A protein surface that mixes greasy patches with charged and polar groups poses an awkward chemical problem. Covering the grease is favorable, but polar groups stripped of water need new partners. Our target, a bacterial PTS EIIA type-4 domain-containing protein, presents such a mixture across helices, strands and loops, and the binder is an antibody Fv. All structures and outcomes here come from computation, not measurement.

Target: MTGIVICHKSLAFDLIETASTILGHKEDLHGFSNEKITTEEAVTQIKSLIKTIGDPENVVFMVDLQGGNCWTIAKILTRSHSGYFVLSGVNLPMIFSFLTKKNQLSALDLIHTIEKDAHRGILLEP

Starting design: VH: DVKLVESGGGLVKLGGSLKLSCAASGFTFSKYAMSWVRQTPEKRLELVATINKNGKALYHPDTMKGRFTISRDNAKNTLYLQMSSLKSEDTALYYCARFSIPLGFSIDYWGQGTTLTVSS VL: DVVMTQTPLSLPVSLGDPASISCRSSQSALYSGNIYLLHWYLQKPGQSPKLLIYKASDRFSGVPDKFSGSGSGTDFTLKISRVEAEDQGVYFCSQSYLDKSTFGGGTKLEIK

Predicted starting complex, target first:
């Protein structure tokens, strides 16, 4: 499974770097920003990234905002490939789950697990 | 330590063929895209081809696609360049190179090179 | 195709002086918003090229902080704060776009 984090500004890169610092790796995880480029340019660049990675059968796009531009970019990419998935509302628990579990689970089980773990990482206290 | 060792260079006549090899060690070869880069006698660097971890090849310039074939054997940690229909302009030092997507699609490690000389 | 132009072609520098090398591309190096896929390599005499700076300004592992990269769009600069004898060689800029790379013609740095 390949993960591509697509966010506004530098957020995708900061999330990945934070997770990498804590877990010691960021294997199969790539960042992308929509800043200063059009939706069409972003789709083209991400298609080229996927080709260079090795045309993985499965990709999960982890995006900042449902319905936002990063989400739109990811949705366009999923229309061309049944093995591509989109998760919105990306957070550190989602990324930690991806990095720790990507080699243990099937693609379908992984995407459901990382969605669940993202929610589990949001707790109201006391 | 990352190590890339090229071999198979030599003197070849115009129109001839030659296969270069690169033995990789010190990293998980099957997880990296690899490239061949050549340095001409004028010291110019030219990308020849890149191959992704799954063996899909990309050639630069595209006209090399008919004469050169990049391939890899992940079980043997080896990168190959099969060259045919050789021309005088193919005379160069050929480097094996590790392609790095996280480092901005740069080449983060180079081998020592193997020399191809094409004679008339 | 992308054309990379380096200046100067030859750079004689006094020991301990700063040095500056320019790289211009015929096409913007911009990728993913604010990332520039512009890299610098050093080929010391008798050696293969080695990565020095990637993504315009990031130093590769083990590269001293006297090397700094800057620039945007099509115009990029490599600076060496204090040149030493081991810094001699040919400096190449390179632009990656998608799955392709183009190299500049090189700048030979020598202690005069």

Binder residues are always marked VH or VL, and unmarked residues belong to the target. Numbering runs sequentially along each chain rather than following an antibody scheme. Each candidate is built on, and compared with, the current lead, initially the starting design.

## Candidate 1

Problem: VH Lys53 in CDR-H2 grazes Ile53. In CDR-L3, VL Tyr97 has no stable contact and VL Leu98 rests on Ser48. Does predicted binding get worse or better with VH Lys53→Arg + VL Tyr97→His + VL Leu98→Gln?

Solution: Better, and this becomes the current lead. VH Arg53 packs against Ile53 and hydrogen-bonds to its backbone, while VL His97 and VL Gln98 touch the helix lightly. VL Asp99 also gains a hydrogen bond to Thr52. The added polar contacts may help, but no single replacement can be credited.

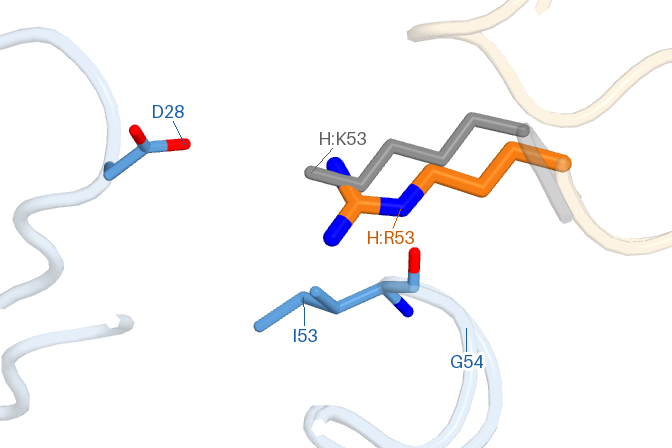
VH Lys53→Arg near Asp28, Ile53 and Gly54, with the old side chain gray, the new one orange and target residues blue. Only one of the repeated predictions is pictured each time, with dashes for its possible hydrogen bonds; only those that persist from model to model count as bonds in the text.

## Candidate 2

Problem: VH Arg53 holds Ile53, and VL Gly33 in CDR-L1 bonds backbone to backbone with Glu35. Is VH Arg53→Thr + VL Gly33→Arg worth pursuing?

Solution: No, it is predicted to bind far worse. VL Arg33 adds a salt bridge to Glu35, but VH Thr53 keeps only the hydrogen bond to Ile53, and VL Asp99 leaves Thr52. Those losses may outweigh the new charge pair.

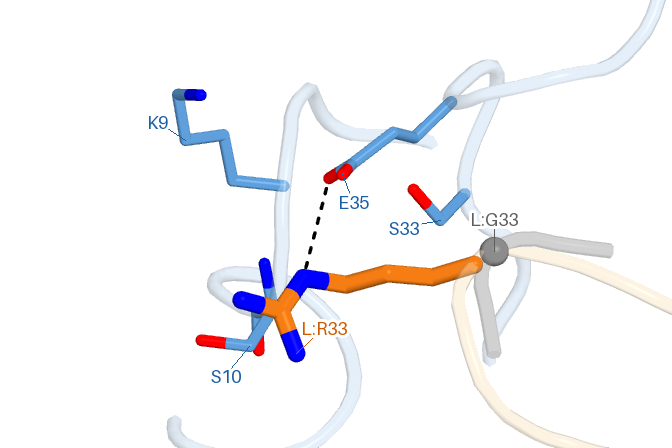
VL Gly33→Arg beside Lys9, Ser10, Ser33 and Glu35.

## Candidate 3

Problem: VH Leu58 in CDR-H2 lies against Lys51, and VL Tyr31 in CDR-L1 against Phe32 and Gln45. Is VH Leu58→Phe + VL Tyr31→Ile worse at binding than the current lead?

Solution: Yes, far worse in the prediction, which finds no reliable binding position. A branched side chain may be a poor substitute for a flat ring beside Phe32, though the bulkier VH Phe58 could also be responsible.

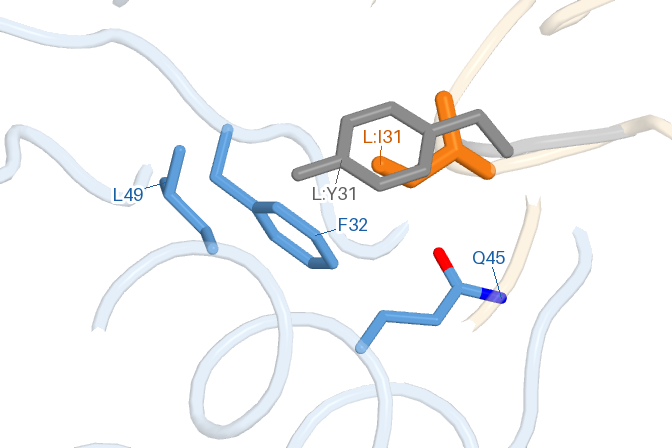
VL Tyr31→Ile with Phe32, Gln45 and Leu49.

## Candidate 4

Problem: The same two residues cover Lys51, Phe32 and Gln45. Does VH Leu58→Gln + VL Tyr31→Asp bind less or more avidly?

Solution: Much less avidly, by prediction, again without a trustworthy arrangement. Both replacements put polar groups where there was packing, which plausibly makes burial costly.

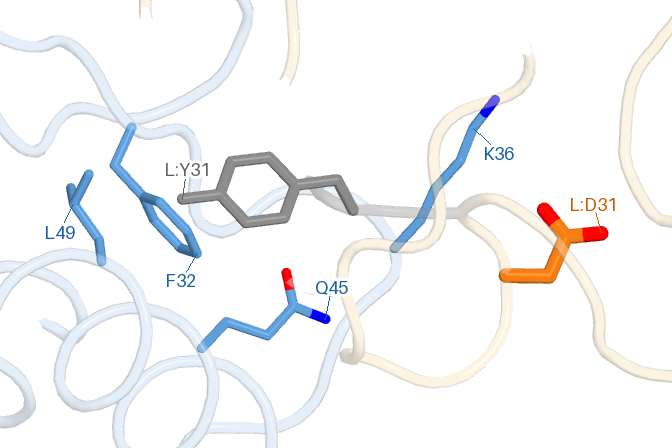
VL Tyr31→Asp laid onto the earlier pose, with Phe32, Lys36, Gln45 and Leu49.

## Candidate 5

Problem: VH Asn54 in CDR-H2 contacts Gly54 and hydrogen-bonds to its backbone, while VH Pro102 in CDR-H3 has no lasting partner. Tell me if VH Asn54→Val + VH Pro102→Tyr compromises binding.

Solution: It doesn't; predicted binding strengthens, and both replacements join the current lead. VH Val54 gives up the hydrogen bond but still packs. VH Tyr102 lies against Lys26 and His30 and hydrogen-bonds to the backbones of Lys26 and Leu29. A ring with a polar tip suits exposed backbone and may explain the gain, although the pair is only tested together.

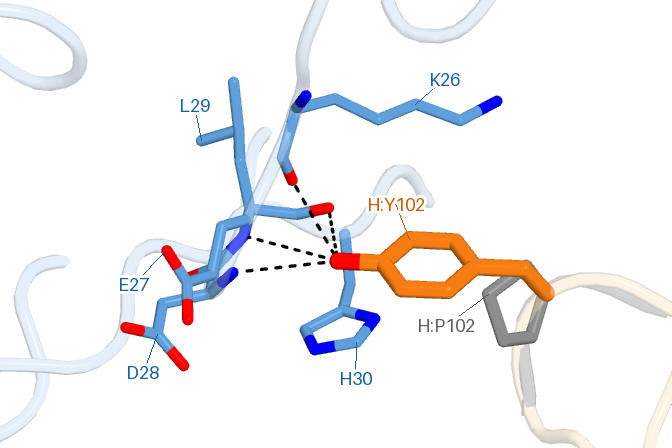
VH Pro102→Tyr beside the stretch from Lys26 to His30.

## Candidate 6

Problem: VH Phe105 in CDR-H3 covers Leu49 and Thr52, and VL Tyr31 covers Phe32 and Gln45. What is the verdict on VH Phe105→His + VL Tyr31→Leu: tighter, looser or the same?

Solution: Far looser, as computed, with no dependable placement. Histidine is smaller and more polar than phenylalanine, and leucine lacks a ring, so both patches probably lose a good fit.

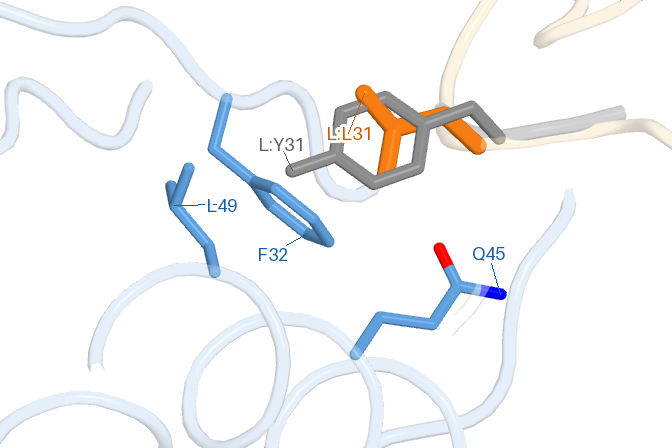
VL Tyr31→Leu with Phe32, Gln45 and Leu49.

## Candidate 7

Problem: VL Tyr31 sits on Phe32 and Gln45, while VL Gln98 skims Thr44, Gln45 and Ser48. Does binding get worse or better with VL Tyr31→Pro + VL Gln98→Leu?

Solution: Much worse, the model suggests. VL Leu98 regains its packing on Ser48, but VL Pro31 holds nothing consistently. The binder shifts, and VH Tyr102 loses its bond to Lys26. Since the starting design accommodates VL Leu98, the missing tyrosine is the likelier cause.

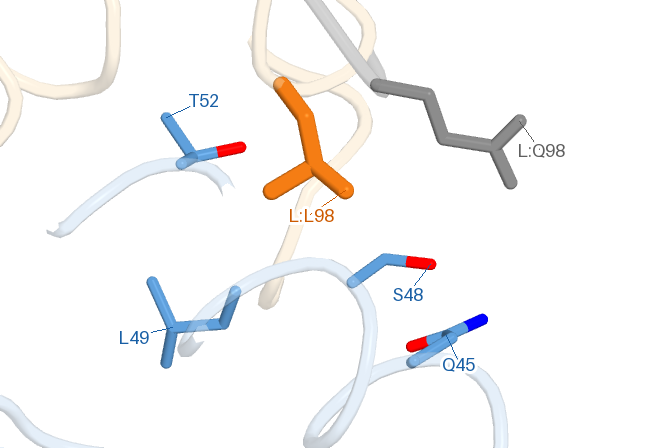
VL Gln98→Leu near Gln45, Ser48, Leu49 and Thr52, with the old binder laid onto the new pose.

## Candidate 8

Problem: VH Leu58 and VH Phe105 together cover Leu49, Lys51 and Thr52. Is VH Leu58→Gln + VH Phe105→Leu worth pursuing?

Solution: No, predicted binding is far weaker. Both new side chains only brush the helix, and VH Ile101 loses Leu49. This patch seems to need nonpolar side chains large enough to fill it.

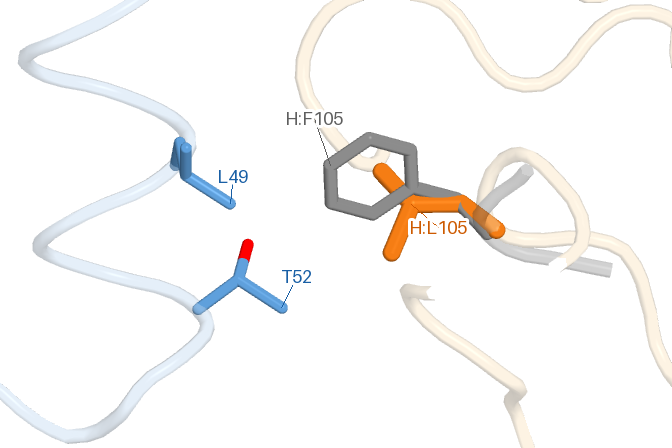
VH Phe105→Leu beside Leu49 and Thr52.

## Candidate 9

Problem: VH Lys31 in CDR-H1 forms a salt bridge with Glu27, and VL Gly33 pairs with the Glu35 backbone. Is VH Lys31→Ser + VL Gly33→Arg worse than the current lead?

Solution: Yes, it is expected to bind far worse. VH Ser31 finds no regular partner. VL Arg33 makes a salt bridge to Glu35 but drops the backbone bond, so the exchange apparently falls short.

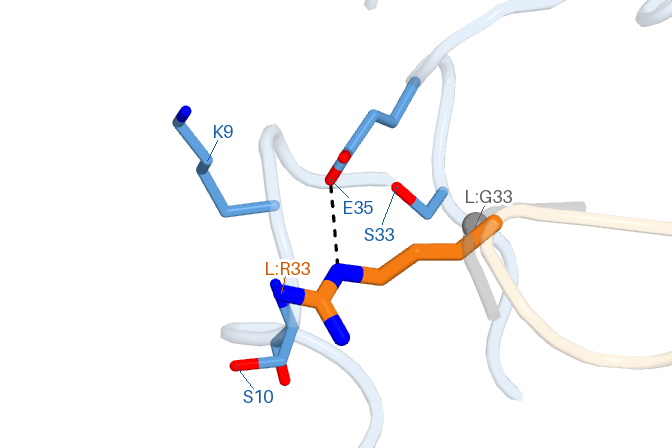
VL Gly33→Arg among Lys9, Ser10, Ser33 and Glu35.

## Candidate 10

Problem: VH Arg53 engages Ile53, and VL Gly33 the Glu35 backbone. Does VH Arg53→Tyr + VL Gly33→Asn bind less or more avidly?

Solution: Far less avidly, according to the prediction. VH Tyr53 packs on Thr52 and Ile53, and VL Asn33 adds a bond to the Lys9 backbone. Meanwhile, VH Lys31 swaps Glu27 for Asp28, and VL His97 loses a bond to Gln45. The contacts don't readily explain so large a drop.

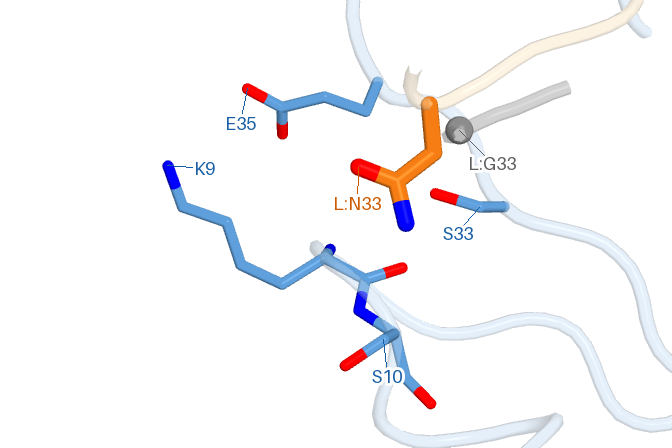
VL Gly33→Asn with Lys9, Ser10, Ser33 and Glu35.

## Candidate 11

Problem: VH Ile101 in CDR-H3 spans His30, Leu49 and Thr52, and VH Tyr102 grips Lys26, Leu29 and His30. Tell me if VH Ile101→Pro + VH Tyr102→Arg compromises binding.

Solution: Yes, modelled binding is badly compromised. VH Pro101 scarcely reaches the helix, while VH Arg102 forfeits the backbone bonds and brings positive charge close to Lys26. Lost packing and repulsion probably both contribute.

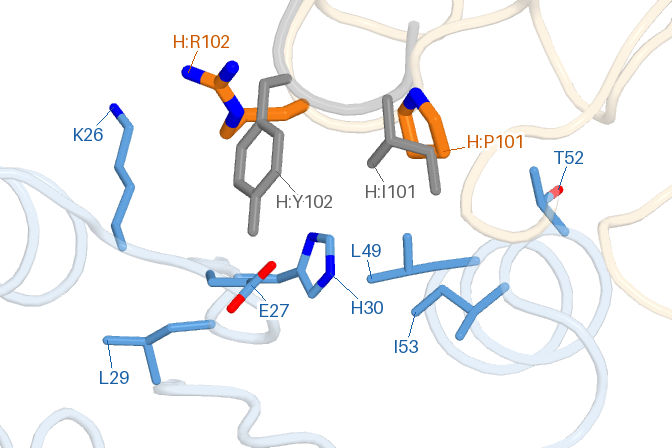
VH Ile101→Pro + VH Tyr102→Arg with Lys26, Leu29, His30, Leu49 and Thr52.

## Candidate 12

Problem: In CDR-L1, VL Ile35 leans on Phe13, while VL Tyr36 makes no persistent contact. Is VL Ile35→Asn + VL Tyr36→Phe tighter, looser or the same?

Solution: Looser, by prediction. VL Asn35 hardly meets Phe13, and VL Phe36 remains unengaged. An amide is probably a poorer partner for that ring than isoleucine's hydrocarbon.

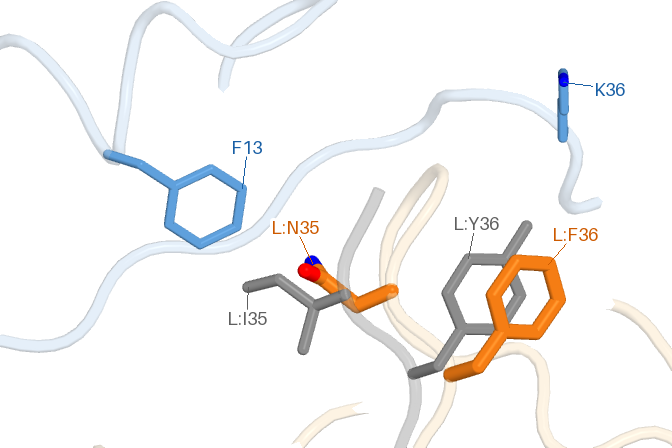
VL Ile35→Asn + VL Tyr36→Phe near Phe13 and Lys36.

## Candidate 13

Problem: VH Ile101 touches His30, Leu49 and Thr52, and VL Ser32 in CDR-L1 sits against Phe32 and Ser33. Does binding get worse or better with VH Ile101→Met + VL Ser32→Glu?

Solution: Far worse, as predicted, and no credible complex emerges. A larger, charged side chain may not fit beside Phe32, though methionine's different shape could matter too.

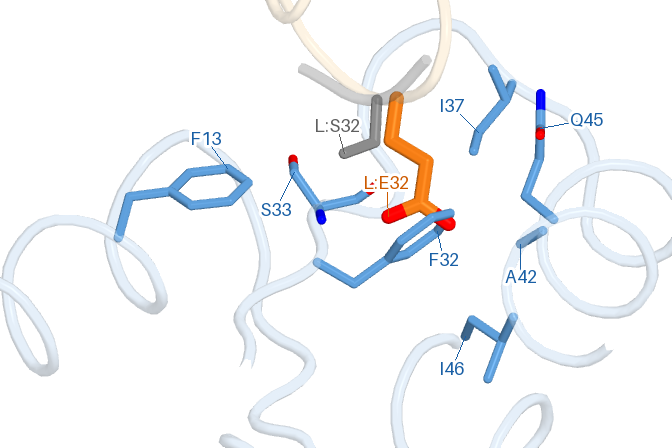
VL Ser32→Glu laid onto the earlier pose, with Phe13, Phe32, Ser33, Ile37 and Gln45.

## Candidate 14

Problem: Neither VH Ala57 in CDR-H2 nor VH Phe99 in CDR-H3 keeps contact with the target. Is VH Ala57→Pro + VH Phe99→Leu worth pursuing?

Solution: Yes, it is predicted to bind better and becomes the current lead. Neither new residue holds the target, and VL His97 loses its bond to Gln45, so contacts don't explain the gain. An effect on loop shape or stiffness is one possibility.

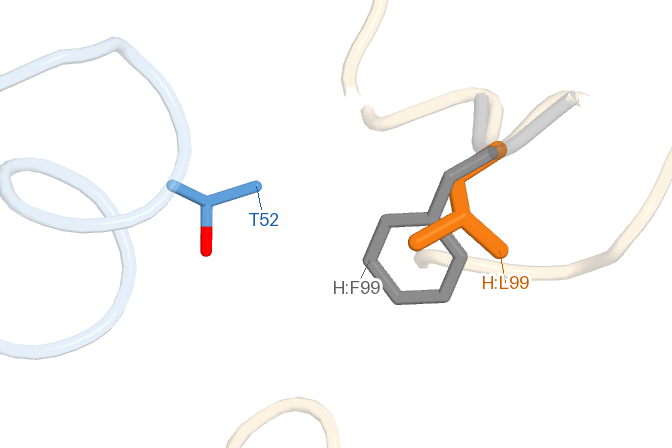
VH Phe99→Leu, shown with Thr52.

## Candidate 15

Problem: VH Leu58 rests on Lys51 and Thr52, and VH Phe105 on Leu49 and Thr52. Is VH Leu58→Gly + VH Phe105→Leu worse than the current lead?

Solution: Yes, far worse in the model. Both positions keep only glancing contact, VH Ile101 loses His30 and Leu49, and VL Asp99 loses its bond to Thr52. As in candidate 8, thinning this cluster appears to loosen its neighbors too.

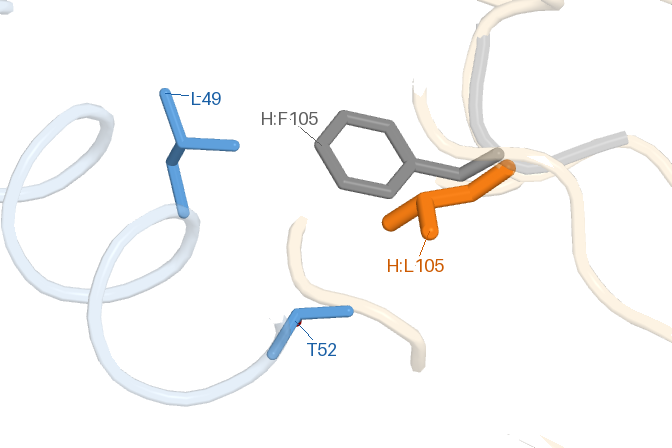
VH Phe105→Leu next to Leu49 and Thr52.

## Candidate 16

Problem: VL Gly33 bonds to the Glu35 backbone, and VL Asn34 hydrogen-bonds to Lys36. Does VL Gly33→Asn + VL Asn34→Arg bind less or more avidly?

Solution: Much less avidly, as computed. VL Asn33 bonds to Ser10 instead of Glu35, and VL Arg34 sits near the like charge of Lys36. Repulsion may contribute, and the recurring losses when VL Gly33 changes suggest that this loop needs glycine's backbone freedom.

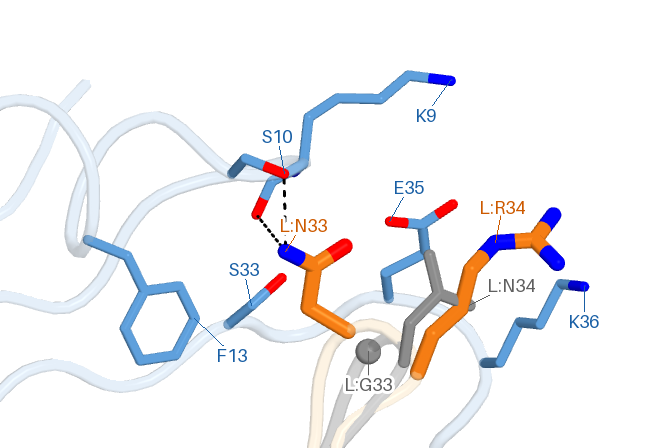
VL Gly33→Asn + VL Asn34→Arg with Ser10, Phe13, Ser33, Glu35 and Lys36.

## Candidate 17

Problem: VL Leu30 in CDR-L1 lies against Lys36 and Ile37, VL Asn34 bonds to Lys36, and VL Asp99 in CDR-L3 packs against and bonds to Thr52. Tell me if VL Leu30→Glu + VL Asn34→Leu + VL Asp99→Asn compromises binding.

Solution: Yes, predicted binding suffers. VL Glu30 merely grazes Gln45, VL Leu34 packs around Ser33 and Glu35, and VL Asn99 keeps only the hydrogen bond. Releasing Lys36 and Ile37 may cost more than the new packing returns.

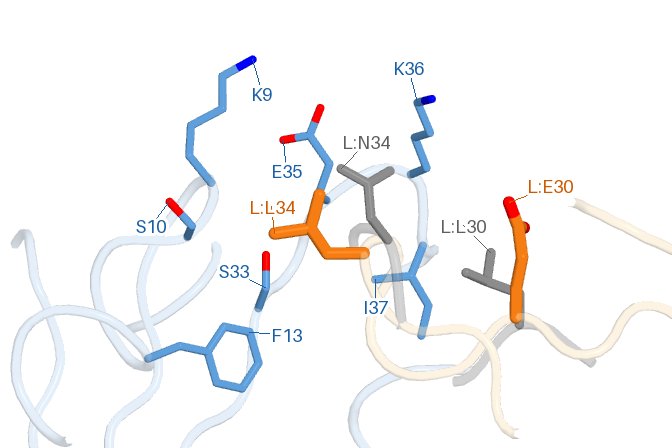
VL Leu30→Glu + VL Asn34→Leu with Ser33, Glu35, Lys36 and Ile37.

## What this target wants

Candidate 14 is the best design overall, with a confidently modelled interface and far better predicted binding than the start. It carries VH Lys53→Arg + VH Asn54→Val + VH Ala57→Pro + VH Phe99→Leu + VH Pro102→Tyr + VL Tyr97→His + VL Leu98→Gln.

Its sequence: VH: DVKLVESGGGLVKLGGSLKLSCAASGFTFSKYAMSWVRQTPEKRLELVATINRVGKPLYHPDTMKGRFTISRDNAKNTLYLQMSSLKSEDTALYYCARLSIYLGFSIDYWGQGTTLTVSS VL: DVVMTQTPLSLPVSLGDPASISCRSSQSALYSGNIYLLHWYLQKPGQSPKLLIYKASDRFSGVPDKFSGSGSGTDFTLKISRVEAEDQGVYFCSQSHQDKSTFGGGTKLEIK

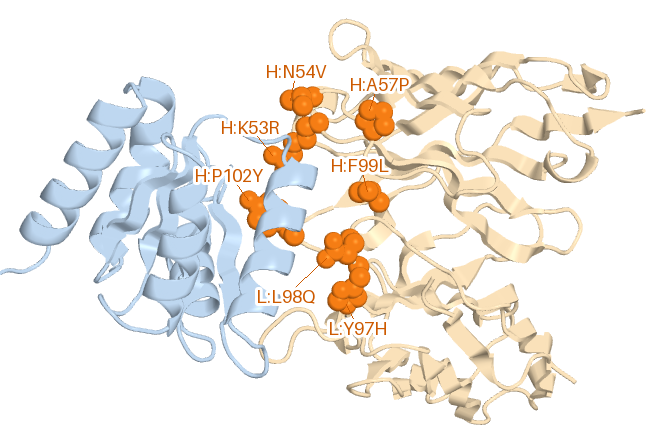
The whole final complex, with the target pale blue, the binder pale orange and side chains that differ from the start as orange spheres.

Replacements always come in groups, so lessons about single positions are inferences. The predictions favor a nonpolar cluster of VH Leu58, VH Ile101 and VH Phe105 over the helix from Leu49 to Ile53, with aromatic VL Tyr31 against Phe32 and Gln45. Nearby, they favor small residues at VL Ser32 and VL Gly33, and hydrocarbon at VL Leu30 and VL Ile35 for Ile37 and Phe13.

Around that core, the favored design pairs VH Tyr102 with the Lys26 and Leu29 backbones, VH Arg53 with Ile53, VL Asn34 with Lys36 and VL Asp99 with Thr52. VH Lys31 and VH Lys56 supply positive charge for Glu27 and Asp55.

The predictions disfavor shrinking the nonpolar cluster or making it polar, removing the ring of VL Tyr31, adding a side chain at VL Gly33, and placing positive charge beside Lys26 or Lys36.